Mutational analysis of an antibody Fv designed against a Croceicoccus cupin

The target was a cupin from Croceicoccus, possibly a single domain of the protein: MVVVSESDVMVREPPPHGAIGMSTAYRISDAAPQPRTMEFRRRVLDVGAAIGEHPISHDEVYYVTAGEGVVISDGVEAALKPGMAAYLYEGAVVGMRQTGDAPLSIIIAYPVAAK

The starting Fv had these heavy (HC) and light (LC) chains, each numbered sequentially: VH: QVHLVQSGAEVKKPGASVKVSCKASGYTSTDITMHWVRQAPGQRLEWMGWIYPEYGVTRYSQKFQDRVTITRDTSASTAYMELSSLRSEDTAVYYCALRLSGFFSPKSIIWGQGTMVTVSS VL: DIVMTQSPDSLAVSLGERATINCKSSQNLLTSFYGNNYLAWYQQKPGQPPKLLFYWASTRASGVPDRFSGSGSGTDFTLTISSLQAEDVAVYYCHQYKGRRWTFGGGTKVEIK

Here is the predicted structure of the unmutated complex.
Amino acid sequence: MVVVSESDVMVREPPPHGAIGMSTAYRISDAAPQPRTMEFRRRVLDVGAAIGEHPISHDEVYYVTAGEGVVISDGVEAALKPGMAAYLYEGAVVGMRQTGDAPLSIIIAYPVAAK
Amino acid sequence: QVHLVQSGAEVKKPGASVKVSCKASGYTSTDITMHWVRQAPGQRLEWMGWIYPEYGVTRYSQKFQDRVTITRDTSASTAYMELSSLRSEDTAVYYCALRLSGFFSPKSIIWGQGTMVTVSS
Amino acid sequence: DIVMTQSPDSLAVSLGERATINCKSSQNLLTSFYGNNYLAWYQQKPGQPPKLLFYWASTRASGVPDRFSGSGSGTDFTLTISSLQAEDVAVYYCHQYKGRRWTFGGGTKVEIK
């Protein structure tokens, strides 16, 4: 069992995938030793920030814990608010944009091959 | 400057295969998508598929799905398009095109010079 | 797939006159994600690759002369050449890049009248 405080894995960085603005990443599952079969992260997008569109190589979940945003998958958009999640399918072209007047906090979870 | 260089012209017989290469240079991001598009003489541009080179994820046009394979060599910054079971109607110029990610990119799509493939008996 | 329909198929315009090319998509190309449209315009001359004129429907690519303009939103888009020059003789294509698959319009051949 590995117990992680997200404050120990905090990184200030731009959102991934040719993105806009800045974010705070909490790469929680990085504390778990290899091999592991899933990733679990939290990311806070600043006001006006976005994760750029990219294809995903696995199914992926974005779960909103605070703030509001728009997820895009293969050109289809959906608004997300706290308590909502998007289940995203392998091979989709996906992105996530912060909306509203507060930062967007999302939990990101996806499977990986054990290495 | 981002730049795409394709392999040279090819002449093939019906039933053969062709593999066209596209080498990318002048960018620092791996977050790109490489597309393949063809144009037969006097015809419209026709999308064949794309690859996301970082992960090797591909998508193909339904028309070409059974005959096209798009691959990459990340160490050489090169993508490949292979078209099998060639017919005379596959005579066309084949282009690679690179899509750059991001909201503020001044160039979102960059094209290679094209590769003429001629299929004749 | 999203169908892109261009009109007219060919257009003859006198030097210095306005040329107008229309493009219609079978689906809405506007996204609130970017606040813009998944539409590009290209110029293609014989023996050359397509040259990007506009992306996001109306954002000018580098080196594109001011006489060109892109407009429209949603499903209806327009490329305008305000004063046709000899070097503007080409085939023009619209292109949607929404989702996983690209599609192109049939092209509009612009000629000097």

All structures and binding effects described here were computed, and none was measured.

1. In the variant carrying LC F33D and LC Y38I, predicted binding was far weaker than in the starting design. Both positions lie in CDR-L1. LC Phe33 had rested against the target's Ile72, Gly95, Met96 and Arg97, while LC Tyr38 had touched Ile72 and hydrogen-bonded to Glu53. The variant could not be placed reliably on the target. Losing two rings from a partly nonpolar strand surface was a plausible cause, although their shares could not be separated.

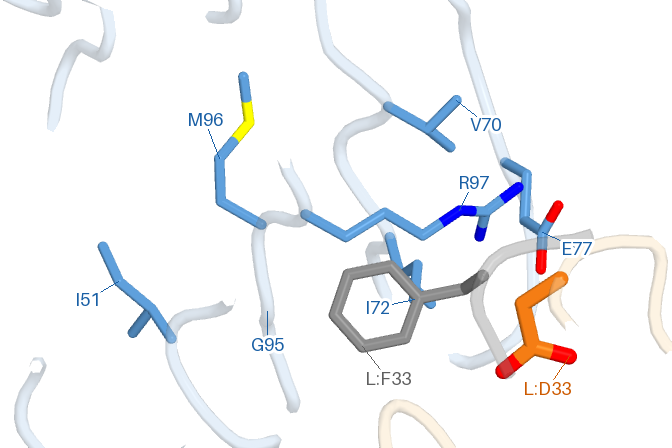
LC F33D near target Ile72, Gly95, Met96 and Arg97, with the old side chain gray, the new one orange and target residues blue. Dashes in these pictures mark polar contacts in a single prediction; a bond that most other predictions lack is treated as absent in the text.

2. Against the starting design, HC S101L with LC G35Q likely won on binding. In CDR-H3, the serine had only grazed the target's His17 and Glu53, whereas leucine lay against Glu53, Pro55 and Val93. The new CDR-L1 glutamine brushed target Arg97, and HC Phe103 gained contact with target Ala19 and Gly52. Covering proline and valine with a nonpolar side chain may have helped, but neither mutation was tested alone. Both were carried forward.

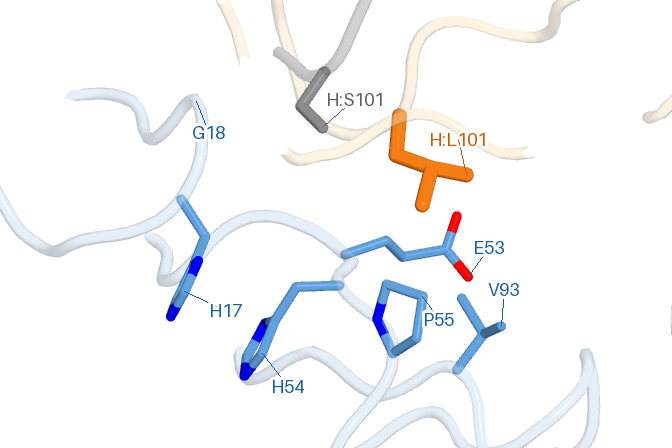
HC S101L with target His17, Glu53, Pro55 and Val93.

3. The mutation HC T33D loosened the modelled hold on the target relative to the best design so far. This CDR-H1 threonine had lightly touched target Pro55, and aspartate found no lasting partner. HC Tyr55 gained contact with Pro55, but HC Leu101 lost both Pro55 and Glu53. An unpaired charge beside the proline probably disturbed the neighbouring packing, and threonine was retained.

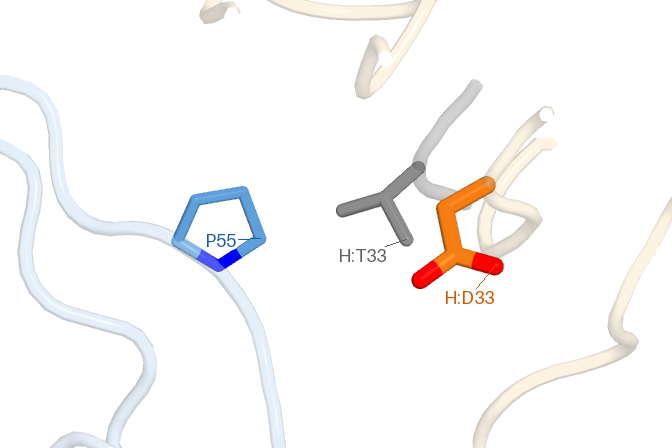
HC T33D with target Pro55.

4. LC G99V amounted to a neutral mutation for predicted binding. The CDR-L3 glycine had skimmed the target's Asp74 and Gly75, and valine only skimmed Asp74. The added nonpolar bulk apparently found little to cover on this loop, so the mutation was not adopted.

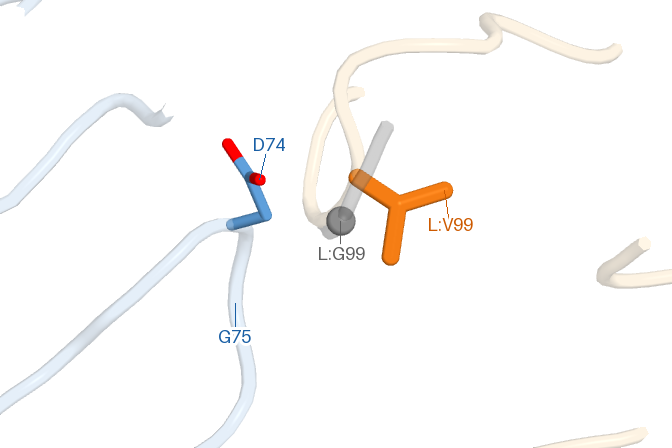
LC G99V with target Asp74 and Gly75.

5. In the LC T31S variant, the computed bond with the target was stronger than in the best design so far. Threonine and serine at this CDR-L1 position both hydrogen-bonded to target Glu77, so the contacts did not explain the gain. Removing the methyl group may have given the hydroxyl more room to meet the carboxylate. Serine was carried forward.

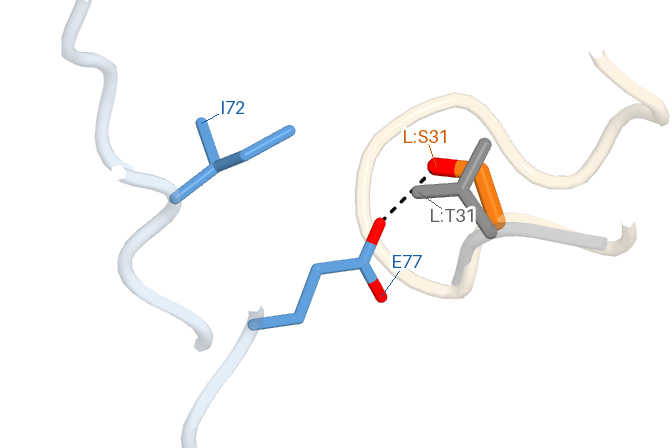
LC T31S with target Ile72 and Glu77.

6. Against the best design so far, LC S31K likely lost on binding by a wide margin. Serine had donated a hydrogen bond to target Glu77, but with lysine no dependable binding arrangement emerged. Although its charge complements glutamate, lysine was perhaps too long for a site that suited a short hydroxyl side chain. Serine remained.

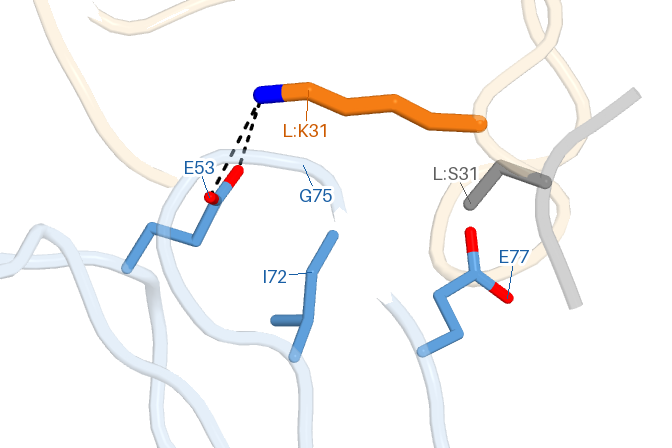
LC S31K with target Glu53, Ile72, Gly75 and Glu77.

7. With HC L101R, the predicted hold on the target became much looser. Arginine still lay against target Glu53 and hydrogen-bonded to its backbone, but it gave up the leucine's contacts with Pro55 and Val93. The salt bridge from HC Arg99 to Glu53 also disappeared, as did the hydrogen bond from HC Asp31 to His17 and the contact of HC Tyr55 with Ser57. A second positive charge seemed to unsettle a site better served by nonpolar packing, and leucine was kept.

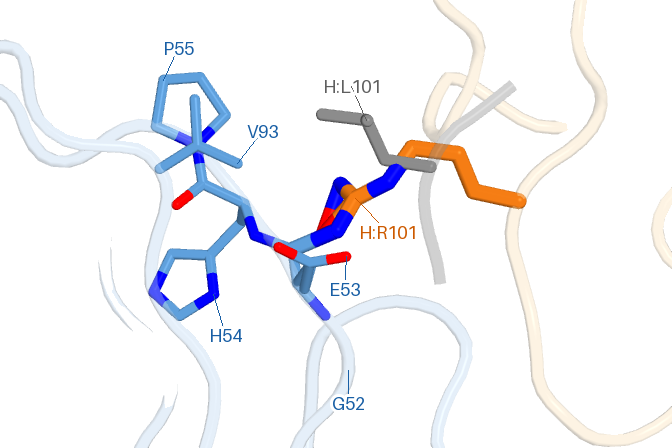
HC L101R with target Glu53, His54, Pro55 and Val93.

8. Together, HC Y55S and HC F104Y were a neutral change for modelled binding. In CDR-H2, the tyrosine had covered the target's Pro55, Ile56 and Ser57, while serine scarcely reached Ser57. In CDR-H3, the new tyrosine kept the phenylalanine's contact with target Gly18 and added a hydrogen bond to its backbone. HC Leu101 also picked up target His54. A loss and a gain may have cancelled, or both may have been minor. Neither mutation was adopted.

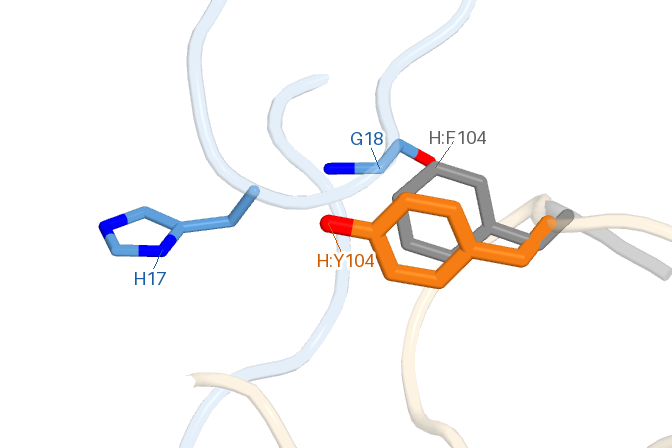
HC F104Y with target His17 and Gly18.

9. In the HC V57I variant, predicted binding was stronger than in the best design so far. The CDR-H2 valine had only just reached target Gly91, whereas isoleucine sat firmly against it. The extra carbon probably closed a small gap while preserving the branched, nonpolar character of the position. Isoleucine was carried forward.

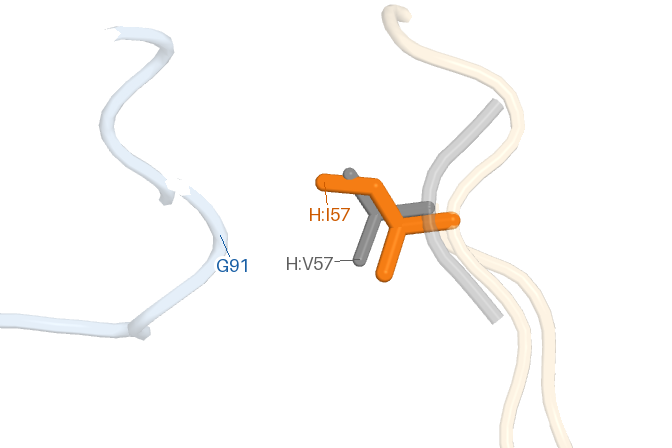
HC V57I with target Gly91.

10. Against the best design so far, HC R99F with LC Y34F likely lost heavily on binding. The CDR-H3 arginine had formed a salt bridge with target Glu53, and its replacement made no stable contact. The CDR-L1 phenylalanine stayed against Glu53 without the tyrosine's hydrogen bond. LC Arg100 switched to Glu53, abandoning its salt bridge with target Asp74. This shift suggested that the glutamate needed a polar partner, here supplied at the expense of another contact. Both mutations were discarded.

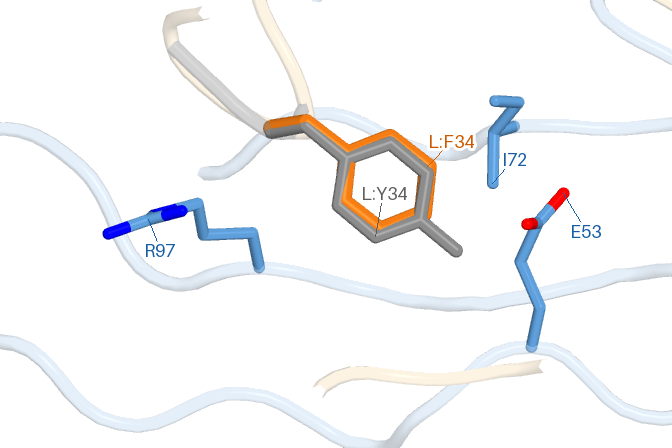
LC Y34F with target Glu53, Ile72 and Arg97.

11. The mutation HC D31E loosened the computed hold on the target. Both acids at this CDR-H1 position touched target His17 and hydrogen-bonded to it, and the only contact lost was a distant one, between LC Gln35 and target Arg97. The longer side chain may have shifted the Fv a little, but the contacts offered no clear explanation. Aspartate was retained.

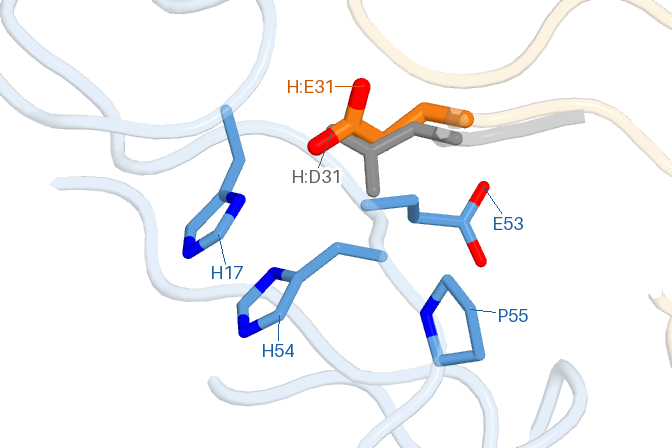
HC D31E with target His17, Glu53, His54 and Pro55.

12. HC Y52D was a neutral mutation for predicted binding. Aspartate lay against target Pro55, as the CDR-H2 tyrosine had done, so the aromatic ring appeared dispensable. Unlike the aspartate at HC position 33, this one left the surrounding contacts intact. With nothing gained, tyrosine stayed.

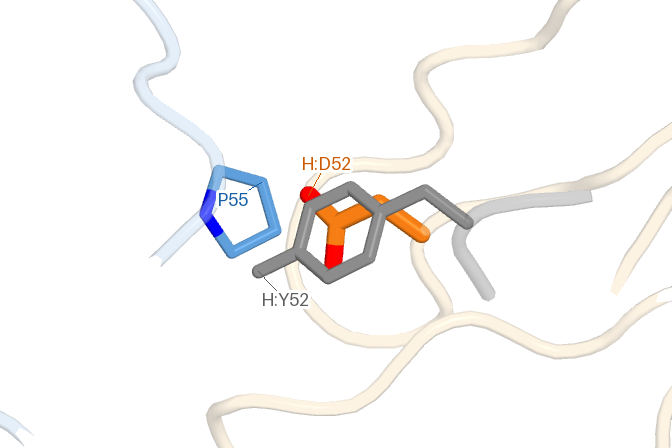
HC Y52D with target Pro55.

13. In the variant combining HC F103Q and LC S31Q, the modelled bond with the target was far weaker than in the best design so far. HC Phe103, in CDR-H3, had packed against the target's Ala19, Ile20, Ala50 and Gly52 and shared a backbone hydrogen bond with Gly18. Glutamine there merely brushed Glu53. LC Gln31 touched target Ile72 but lost the serine's hydrogen bond to Glu77. New hydrogen bonds formed elsewhere, while the HC Arg99 salt bridge and some packing by HC Ile57 and HC Leu101 were lost. Either mutation could have been responsible, and neither was kept.

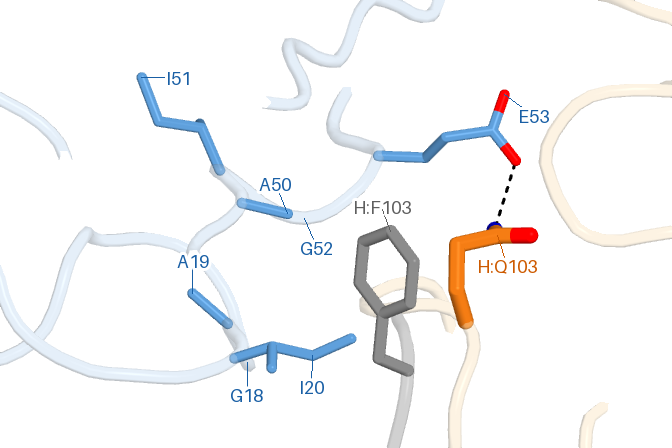
HC F103Q with target Gly18, Ala19, Ile20, Ala50, Gly52 and Glu53.

14. Against the best design so far, LC F33V likely lost on binding by a large margin. Valine touched the target's Val70, Ile72 and Arg97 but no longer reached Gly95 or Met96, and of the backbone hydrogen bonds to Glu77 and Arg97 only the latter survived. LC Ser32 and LC Tyr38 gained hydrogen bonds, while HC Ile57 and HC Leu101 each lost a contact. Nonpolar character alone thus seemed insufficient, probably because a broad ring was needed to span the surface exposed by Gly95. Phenylalanine remained.

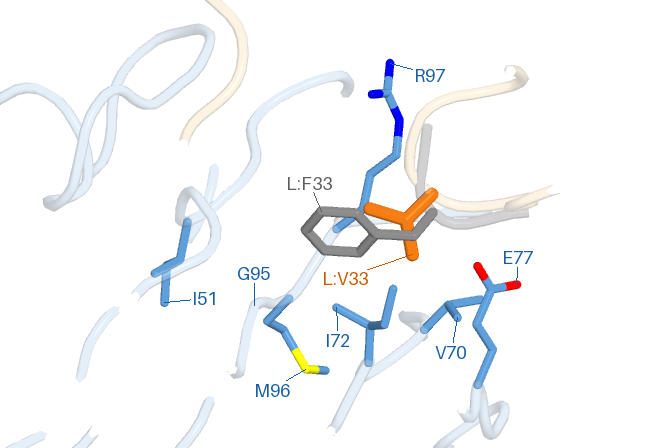
LC F33V with target Val70, Ile72, Glu77, Gly95, Met96 and Arg97.

15. With HC F103W and LC G99L, the predicted hold on the target became looser. Tryptophan preserved most of the phenylalanine's contacts but exchanged target Gly52 for Arg97, and neighbouring HC Phe104 lost contact with Gly18. The leucine only grazed target Asp74. Since valine at that LC position had been neutral, the oversized ring was the likelier cause, although it was not tested alone. Both mutations were dropped.

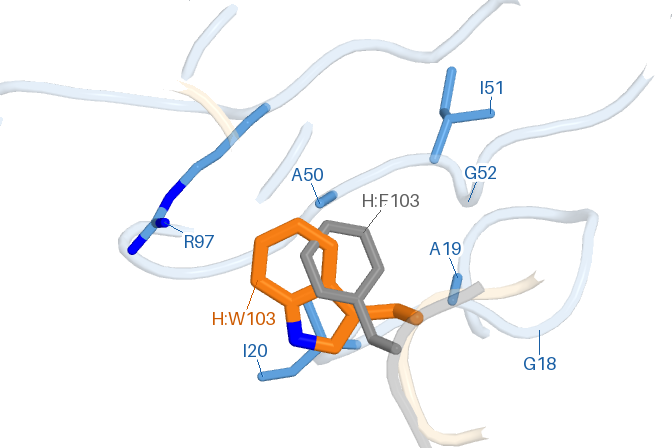
HC F103W with target Gly18, Ala19, Ile20, Ala50, Gly52 and Arg97.

16. LC Y34F on its own was a downgrade to computed binding. The ring stayed against target Glu53 but lost its hydrogen bond. HC Gly102 gained a backbone hydrogen bond with that residue, and HC Leu101 lost contact with it. A ring without a hydroxyl probably shielded the carboxylate from water while offering it nothing in return. The loss was smaller than in variant 10, implying that HC R99F had done additional harm there. Tyrosine was retained.

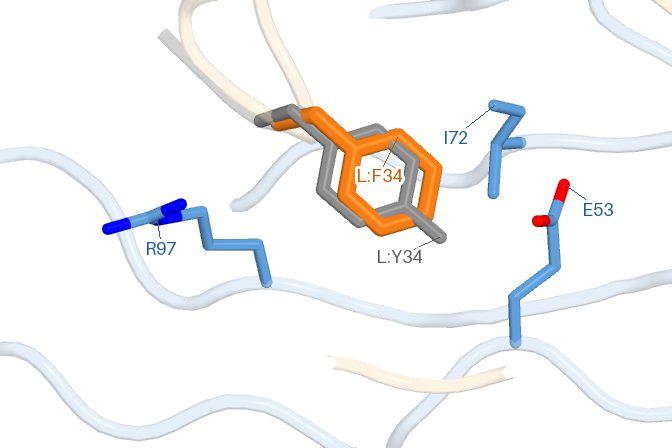
LC Y34F with target Glu53, Ile72 and Arg97.

17. In the variant carrying LC S32L and LC Y34A, predicted binding was stronger than in the best design so far. In CDR-L1, leucine kept the serine's contact with target Val70 and its backbone hydrogen bond to Glu77. Alanine withdrew from Glu53 and only brushed Glu77 and Arg97. LC Phe33 gained contact with target Gly52, and both HC Ile57 and HC Arg59 engaged target Glu90. Leucine may have matched Val70 better, and removing the ring may have let the loop settle without burying an unpaired carboxylate. The contributions could not be separated, and both mutations were kept.

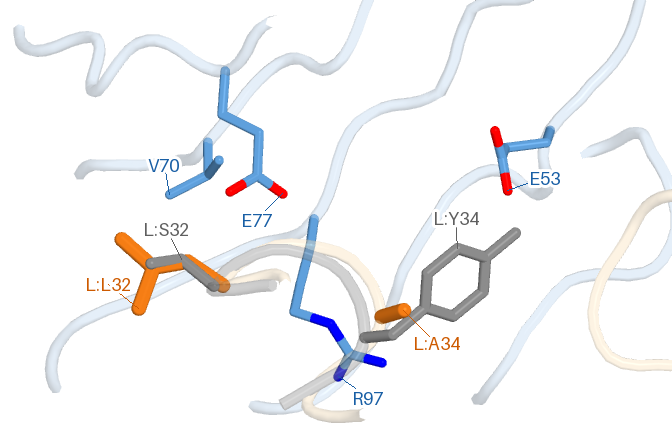
LC S32L and LC Y34A with target Glu53, Val70, Glu77 and Arg97.

The last variant was the best overall. It carried HC V57I and S101L together with LC T31S, S32L, Y34A and G35Q, and was predicted to bind far better than the starting design, through a confidently modelled interface.

Its sequence was: VH: QVHLVQSGAEVKKPGASVKVSCKASGYTSTDITMHWVRQAPGQRLEWMGWIYPEYGITRYSQKFQDRVTITRDTSASTAYMELSSLRSEDTAVYYCALRLLGFFSPKSIIWGQGTMVTVSS VL: DIVMTQSPDSLAVSLGERATINCKSSQNLLSLFAQNNYLAWYQQKPGQPPKLLFYWASTRASGVPDRFSGSGSGTDFTLTISSLQAEDVAVYYCHQYKGRRWTFGGGTKVEIK

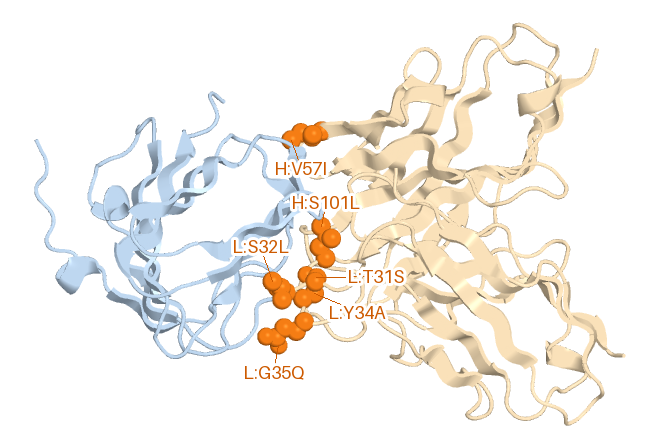
The final complex, with the target pale blue, the binder pale orange and side chains that differ from the start as orange spheres.

The predictions favored three nonpolar anchors: phenylalanine at LC 33 over the target's Ile72 and Gly95 to Arg97, leucine at HC 101 against Pro55 and Val93, and, on evidence from paired mutations only, phenylalanine at HC 103 against Ala19, Ile20, Ala50 and Gly52. Isoleucine at HC 57 improved the modelled fit near target Gly91. Among polar contacts, they favored arginine at HC 99 for target Glu53, a small hydroxyl at LC 31 for Glu77 and aspartate at HC 31 for His17. In the final model, LC Tyr38 also hydrogen-bonded to Glu53 and LC Arg100 paired with Asp74. Leucine at LC 32 and alanine at LC 34 were favored as a pair, while HC 52 and LC 99 each tolerated a substitution without benefit.

The predictions disfavored a smaller side chain at LC 33, a long one at LC 31, an acid at HC 33, a longer acid at HC 31 and phenylalanine at LC 34. Lysine at LC 31 and arginine at HC 101 both fared badly despite nearby target glutamates, so charge complementarity appeared useful only where the side chain also fitted the surface.